User: The target is tRNA-(Guanine-N1)-methyltransferase, or possibly one domain of it: MSWIDIGHIDEVPLRGARLLKTPMGCIAVFRTAEAEVFAASNSCPHKGGPLSEGIVHGQSVTCPLHNWVFDLNTGEAQGADDGRIETYPLRLEGARILIDASALARRSAA

The starting minibinder has 64 residues: QSYPELKSEEDRKKQRYIMRKLMWAADDGKGPEDFSEEDKKLYEELKKNNPKAIKVYLLFKKKQ

Where do they meet?

Expert: The binder's first helix lies across target Ile55, His57 and Asn67 and reaches Arg15, while its third helix touches target Val69 and His57. None of these binders has been made or assayed, so every structure and outcome is a prediction. Each step makes substitutions in the best binder so far, called the parent.

User: What does D27V do?

Expert: Binder Asp27 forms a salt bridge with target Arg15, rests against His57 and hydrogen-bonds to the Gly58 backbone. Valine is predicted to be very damaging. No reliable pose emerges, but valine could keep neither polar interaction, which may explain the loss.

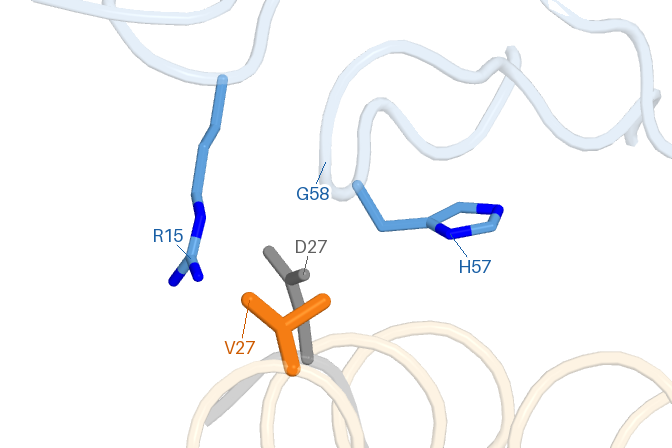
D27V overlaid on the parent's pose, with the old side chain gray, the new one orange, and target Arg15, His57 and Gly58 blue. Each close-up shows one of several predicted models, with close polar atoms joined by dashes; the description keeps to bonds found in a majority of the models.

User: And R16M?

Expert: Binder Arg16 only grazes target Glu53. With methionine, computed binding goes up, and this becomes the parent. Met16 lies against target Gly54, Ile55 and Pro64, a largely nonpolar patch that probably suits its flexible, greasy chain. Binder Arg20 and Asn50 also gain hydrogen bonds, to the target's Gly54 backbone and Asn67 respectively.

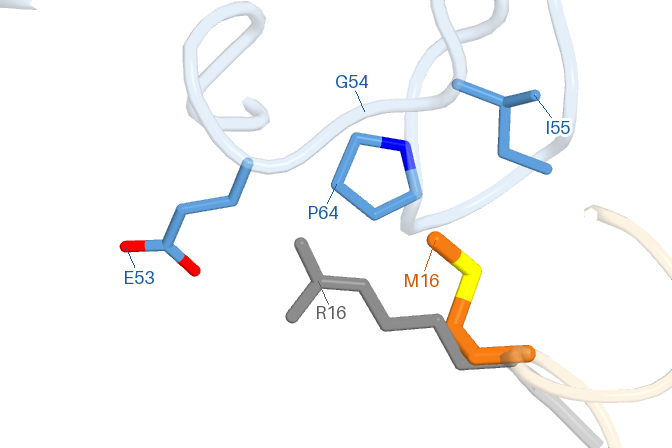
R16M with target Glu53, Gly54, Ile55 and Pro64.

User: What about R12Y with M19K?

Expert: Binder Arg12 has no lasting contact, while Met19 touches target Ile55 and Asn67. Predicted affinity is higher, and both substitutions carry forward. Tyr12 hydrogen-bonds to target Glu53 and leans on Pro64, while Lys19 bonds to the Pro64 backbone and Asn67. These bonds plausibly help, though this step cannot apportion the credit.

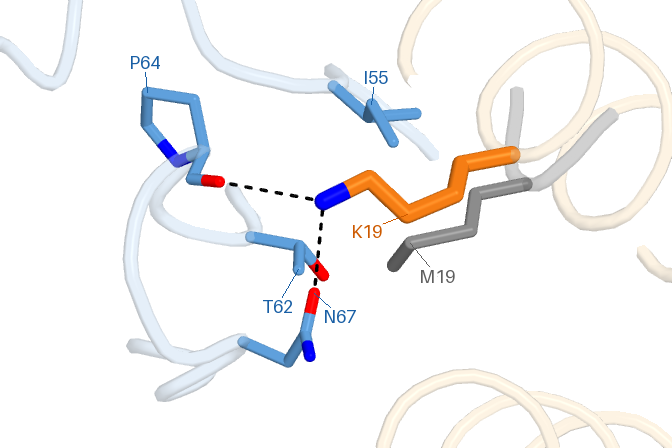
M19K with target Ile55, Thr62, Pro64 and Asn67.

User: How do S2D and K52Y fare together?

Expert: Binder Ser2 brushes target His66, and Lys52 lies against target Asn67 while pairing with Asp81. The predicted effect is negative. Asp2 finds no steady partner, and Tyr52 hardly reaches Asn67. Binder Tyr3 gains contacts, but Asn50 and Val56 lose theirs. The missing salt bridge may contribute, although neither substitution is isolated.

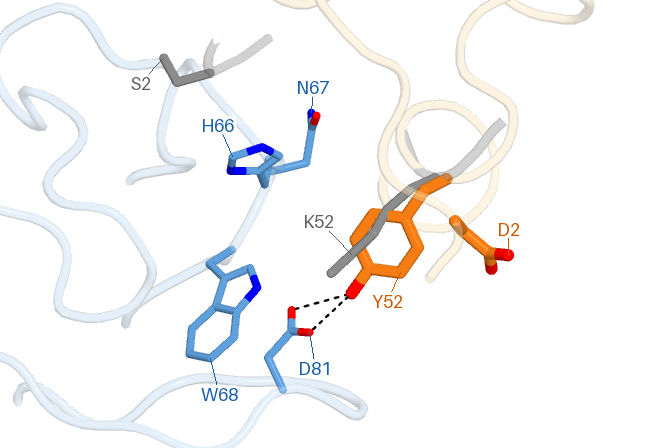
K52Y and S2D with target His66, Asn67, Trp68 and Asp81.

User: What happens with M23Q?

Expert: Binder Met23 covers target Ile55 and His57. The variant is predicted to bind more weakly. Glutamine touches the same residues, and binder Glu5 even gains a hydrogen bond to target His66, so the contacts don't explain it. Perhaps burying an amide against isoleucine is costly.

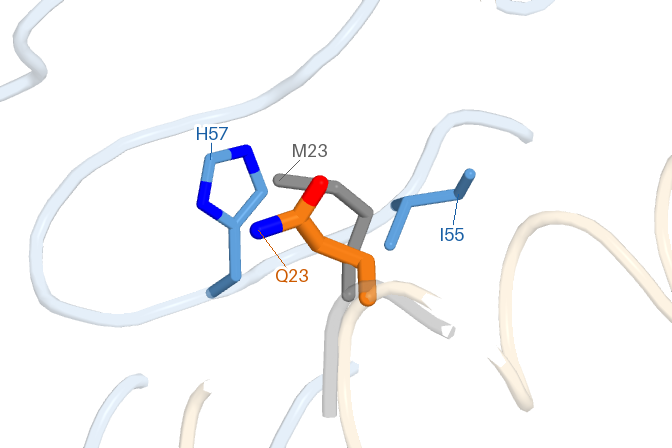
M23Q with target Ile55 and His57.

User: And K19Y?

Expert: Binder Lys19 donates hydrogen bonds to target Asn67 and the Pro64 backbone. Computed binding goes down sharply. Tyrosine sits against target Ile55, Thr62 and Asn67 without either bond, and binder Tyr12 and Met16 lose their links to target Glu53 and Gly54. A rigid ring seems a poor replacement for a flexible donor.

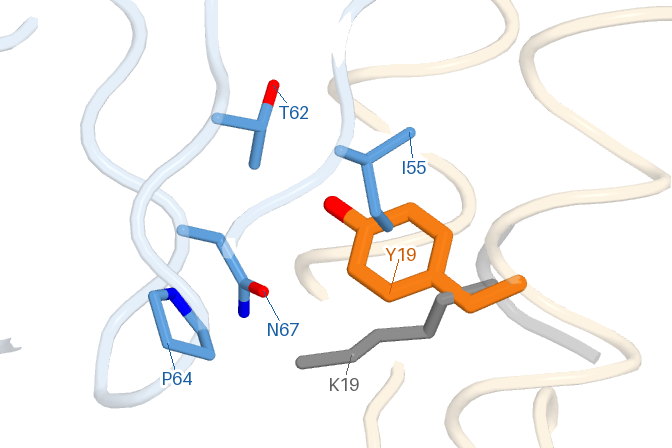
K19Y with target Ile55, Thr62, Pro64 and Asn67.

User: What does V56F change?

Expert: Binder Val56, on the third helix, meets target Val69. Predicted affinity is much lower. Phenylalanine keeps that contact and adds target Asn67, but binder Phe60 loses target Gln78. The ring may disturb how this helix sits.

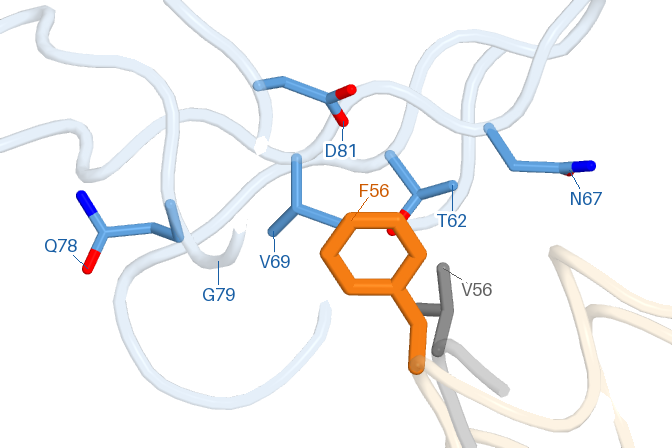
V56F with target Thr62, Asn67, Val69 and Gln78.

User: How about K19V?

Expert: This replaces the binder lysine that bonds to target Pro64 and Asn67. The predicted effect is strongly negative. Valine touches only target Ile55. Since both a small side chain and a large ring fare badly, the lost hydrogen bonds are a likelier cause than size.

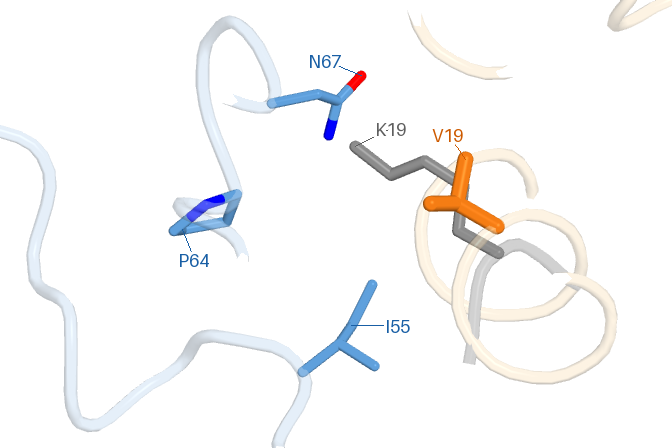
K19V with target Ile55, Pro64 and Asn67.

User: And W24N?

Expert: Binder Trp24 lies against target Arg15 and hydrogen-bonds to the backbone of target Val56. This variant is predicted to bind far more weakly. Asparagine bonds to Arg15 instead, and binder Lys19 picks up target Ile55, but these apparently cannot replace the broad ring and its backbone bond.

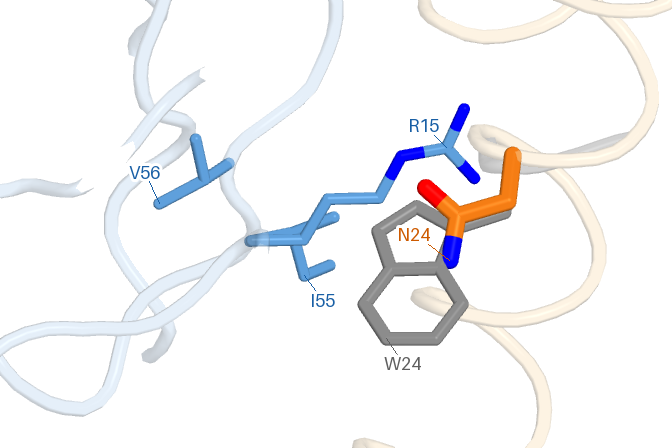
W24N with target Arg15, Ile55 and Val56.

User: What if Y12L and D27V are combined?

Expert: Binder Tyr12 engages target Glu53 and Pro64, while Asp27 holds target Arg15, His57 and Gly58. The pair is predicted to be severely damaging. The pose is too uncertain to describe. D27V was already damaging alone in the predictions, so this says little about Leu12.

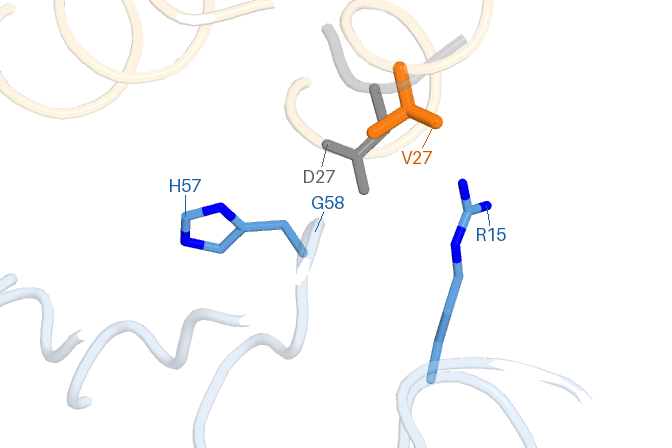
D27V overlaid on the parent's pose, with target Arg15, His57 and Gly58.

User: What does L6F do?

Expert: Leu6, in the binder's opening loop, has no stable contact with the target. Phenylalanine is predicted to be highly advantageous and joins the parent. It reaches target Leu65, as binder Glu5 now does, while binder Tyr3 gains target Pro50 and a hydrogen bond to Glu53. The larger hydrophobic group probably anchors the whole loop.

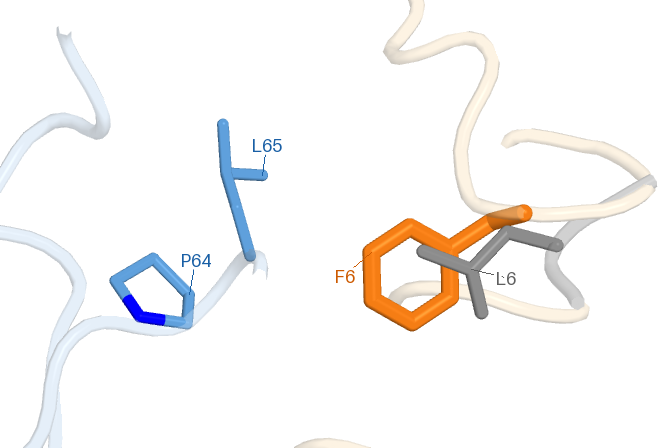
L6F with target Pro64 and Leu65.

User: And N50M?

Expert: Binder Asn50 hydrogen-bonds from a loop to target Asn67. Computed binding goes down steeply. Methionine merely skims target Leu65 and Asn67, and binder Lys19 loses contact with target Ile55. The position appears to need a polar partner for Asn67.

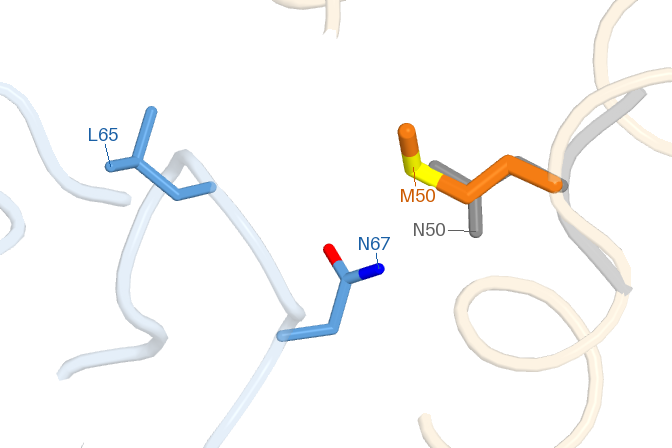
N50M with target Leu65 and Asn67.

User: What about Y12L alone?

Expert: Binder Tyr12 offers a hydrogen bond to target Glu53 and packing surface to Pro64. With leucine, predicted affinity is far lower. Leu12 scarcely meets Pro64, and binder Tyr3, Glu5 and Lys19 also shed contacts. Tyrosine's reach and hydroxyl likely support its neighbours as well.

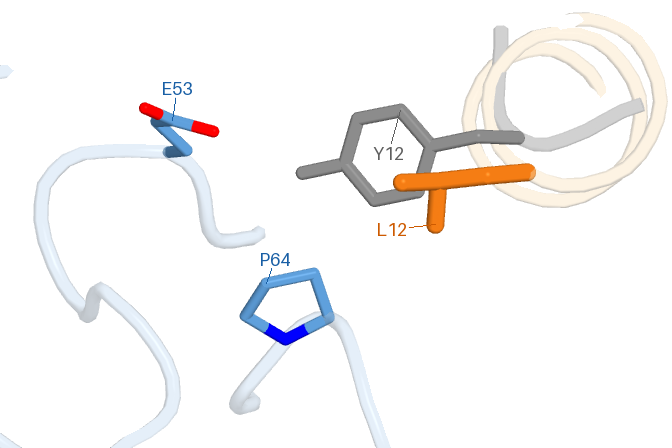
Y12L with target Glu53 and Pro64.

User: How does D28N compare with the parent?

Expert: Binder Asp28 forms a salt bridge with target Arg15. The substitution is predicted to be damaging. Asn28 keeps no regular contact, binder Asp27 loses target His57 and Gly58, and binder Lys52 loses its bond to the target's His66 backbone. With shape nearly unchanged, charge is the probable cause.

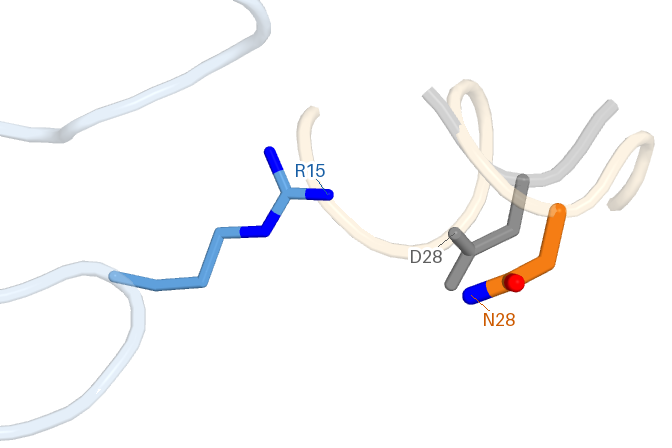
D28N with target Arg15.

User: And Y3H?

Expert: Binder Tyr3 spans target Pro50 and Leu65 and hydrogen-bonds to Glu53. The predicted effect is negative. Histidine retains only Leu65, presumably because the smaller ring cannot reach as far.

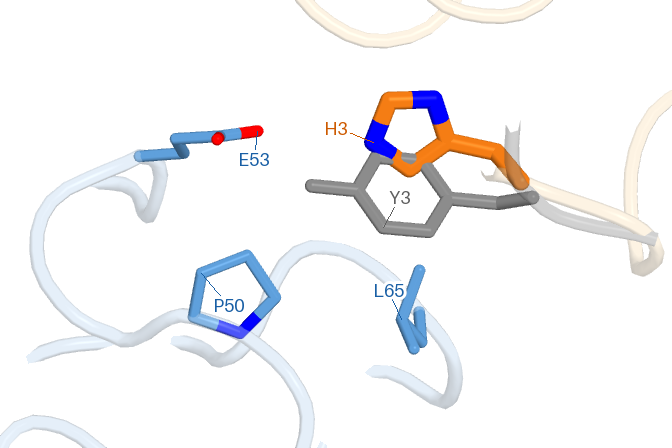
Y3H with target Pro50, Glu53 and Leu65.

User: What about K19R with W24N?

Expert: Binder Lys19 contacts target Ile55, Pro64 and Asn67, and Trp24 contacts target Arg15 and Val56. The pair is predicted to be tolerated, with binding about unchanged, and the parent stays. Arg19 keeps lysine's interactions, packs against target Pro64 and adds a bond to the Cys63 backbone. Asn24 only grazes Arg15, and binder Asp27 and Lys52 lose some contacts. Arginine may offset the missing tryptophan, but it is not isolated here, and the parent has changed since the step with W24N alone.

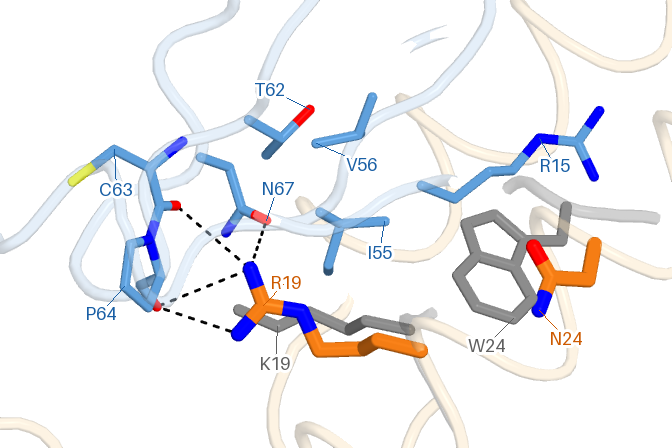
K19R and W24N with target Arg15, Val56, Cys63, Pro64 and Asn67.

User: What does V56W do?

Expert: Binder Val56 rests on target Val69. The tryptophan variant is predicted to bind more weakly. Its ring leaves Val69 for target Ile55, Thr62 and Asn67, hydrogen-bonding to Thr62, while binder Tyr3, Glu5 and Asn50 lose contacts. As with phenylalanine, fitting a ring here seems to cost interactions elsewhere.

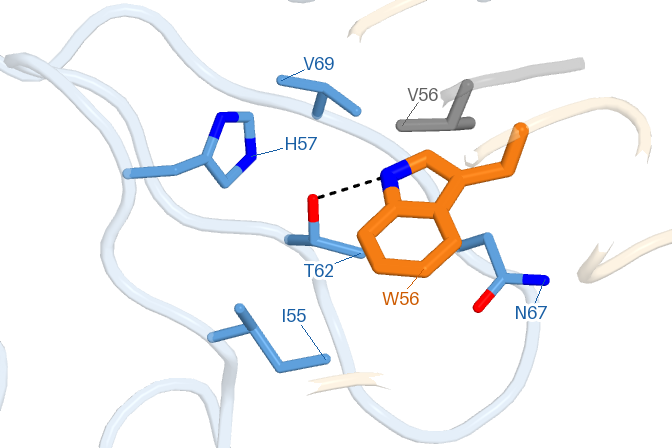
V56W with target Ile55, Thr62, Asn67 and Val69.

User: And Y3R with F6V?

Expert: Both binder rings touch target Leu65, and Tyr3 also reaches target Pro50 and Glu53. Computed binding goes down a long way. Neither replacement holds a contact, and binder Glu5 loses target Leu65 and His66. The loop probably lets go, though each substitution's share is unknown.

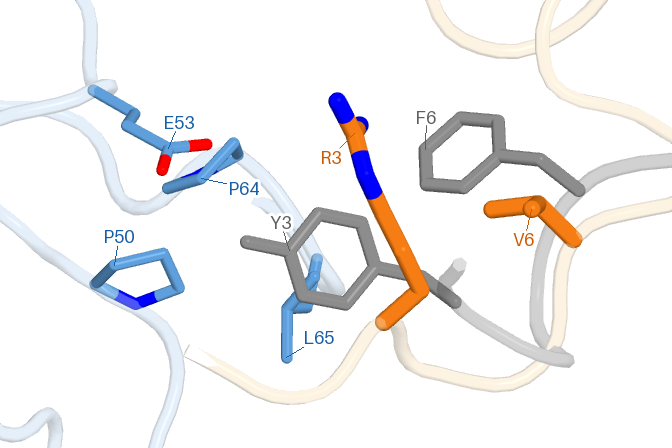
Y3R and F6V with target Pro50, Glu53, Pro64 and Leu65.

User: Which design is best overall?

Expert: The one carrying L6F, R12Y, R16M and M19K, which has a confidently modelled interface and is predicted to bind much more tightly than the start: QSYPEFKSEEDYKKQMYIKRKLMWAADDGKGPEDFSEEDKKLYEELKKNNPKAIKVYLLFKKKQ

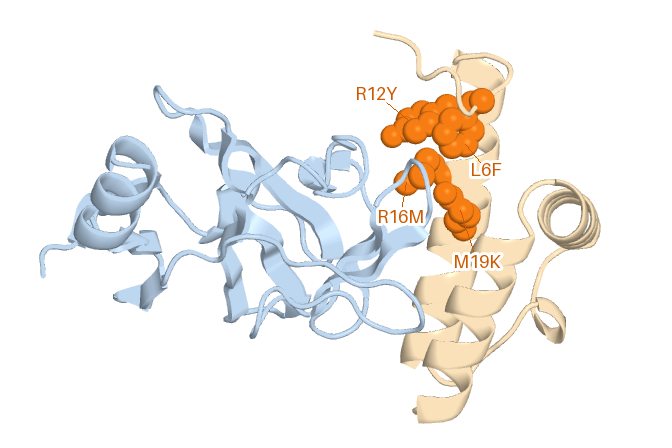
The final complex, with the target pale blue, the binder pale orange and the side chains that differ from the start as orange spheres.

User: What does this target want from a binder?

Expert: The predictions favor a first helix with nonpolar packing flanked by polar bonds. Binder Met16 and Met23 cover target Ile55, while Tyr12 and Arg20 bond around target Glu53. Position 19 suits a long, positively charged donor for target Pro64 and Asn67, meaning lysine or possibly arginine. Binder Trp24 and the acidic Asp27 and Asp28 surround target Arg15.

Elsewhere they favor aromatic Tyr3 and Phe6 against target Leu65, polar Asn50 for target Asn67, probably Lys52 for target Asp81, and compact Val56 beside Phe60 on target Val69. They disfavor neutralizing the acids, shrinking the aromatics, making binder position 23 polar, placing a ring at 56, or trading the hydrogen bonds at 19 and 50 for packing alone.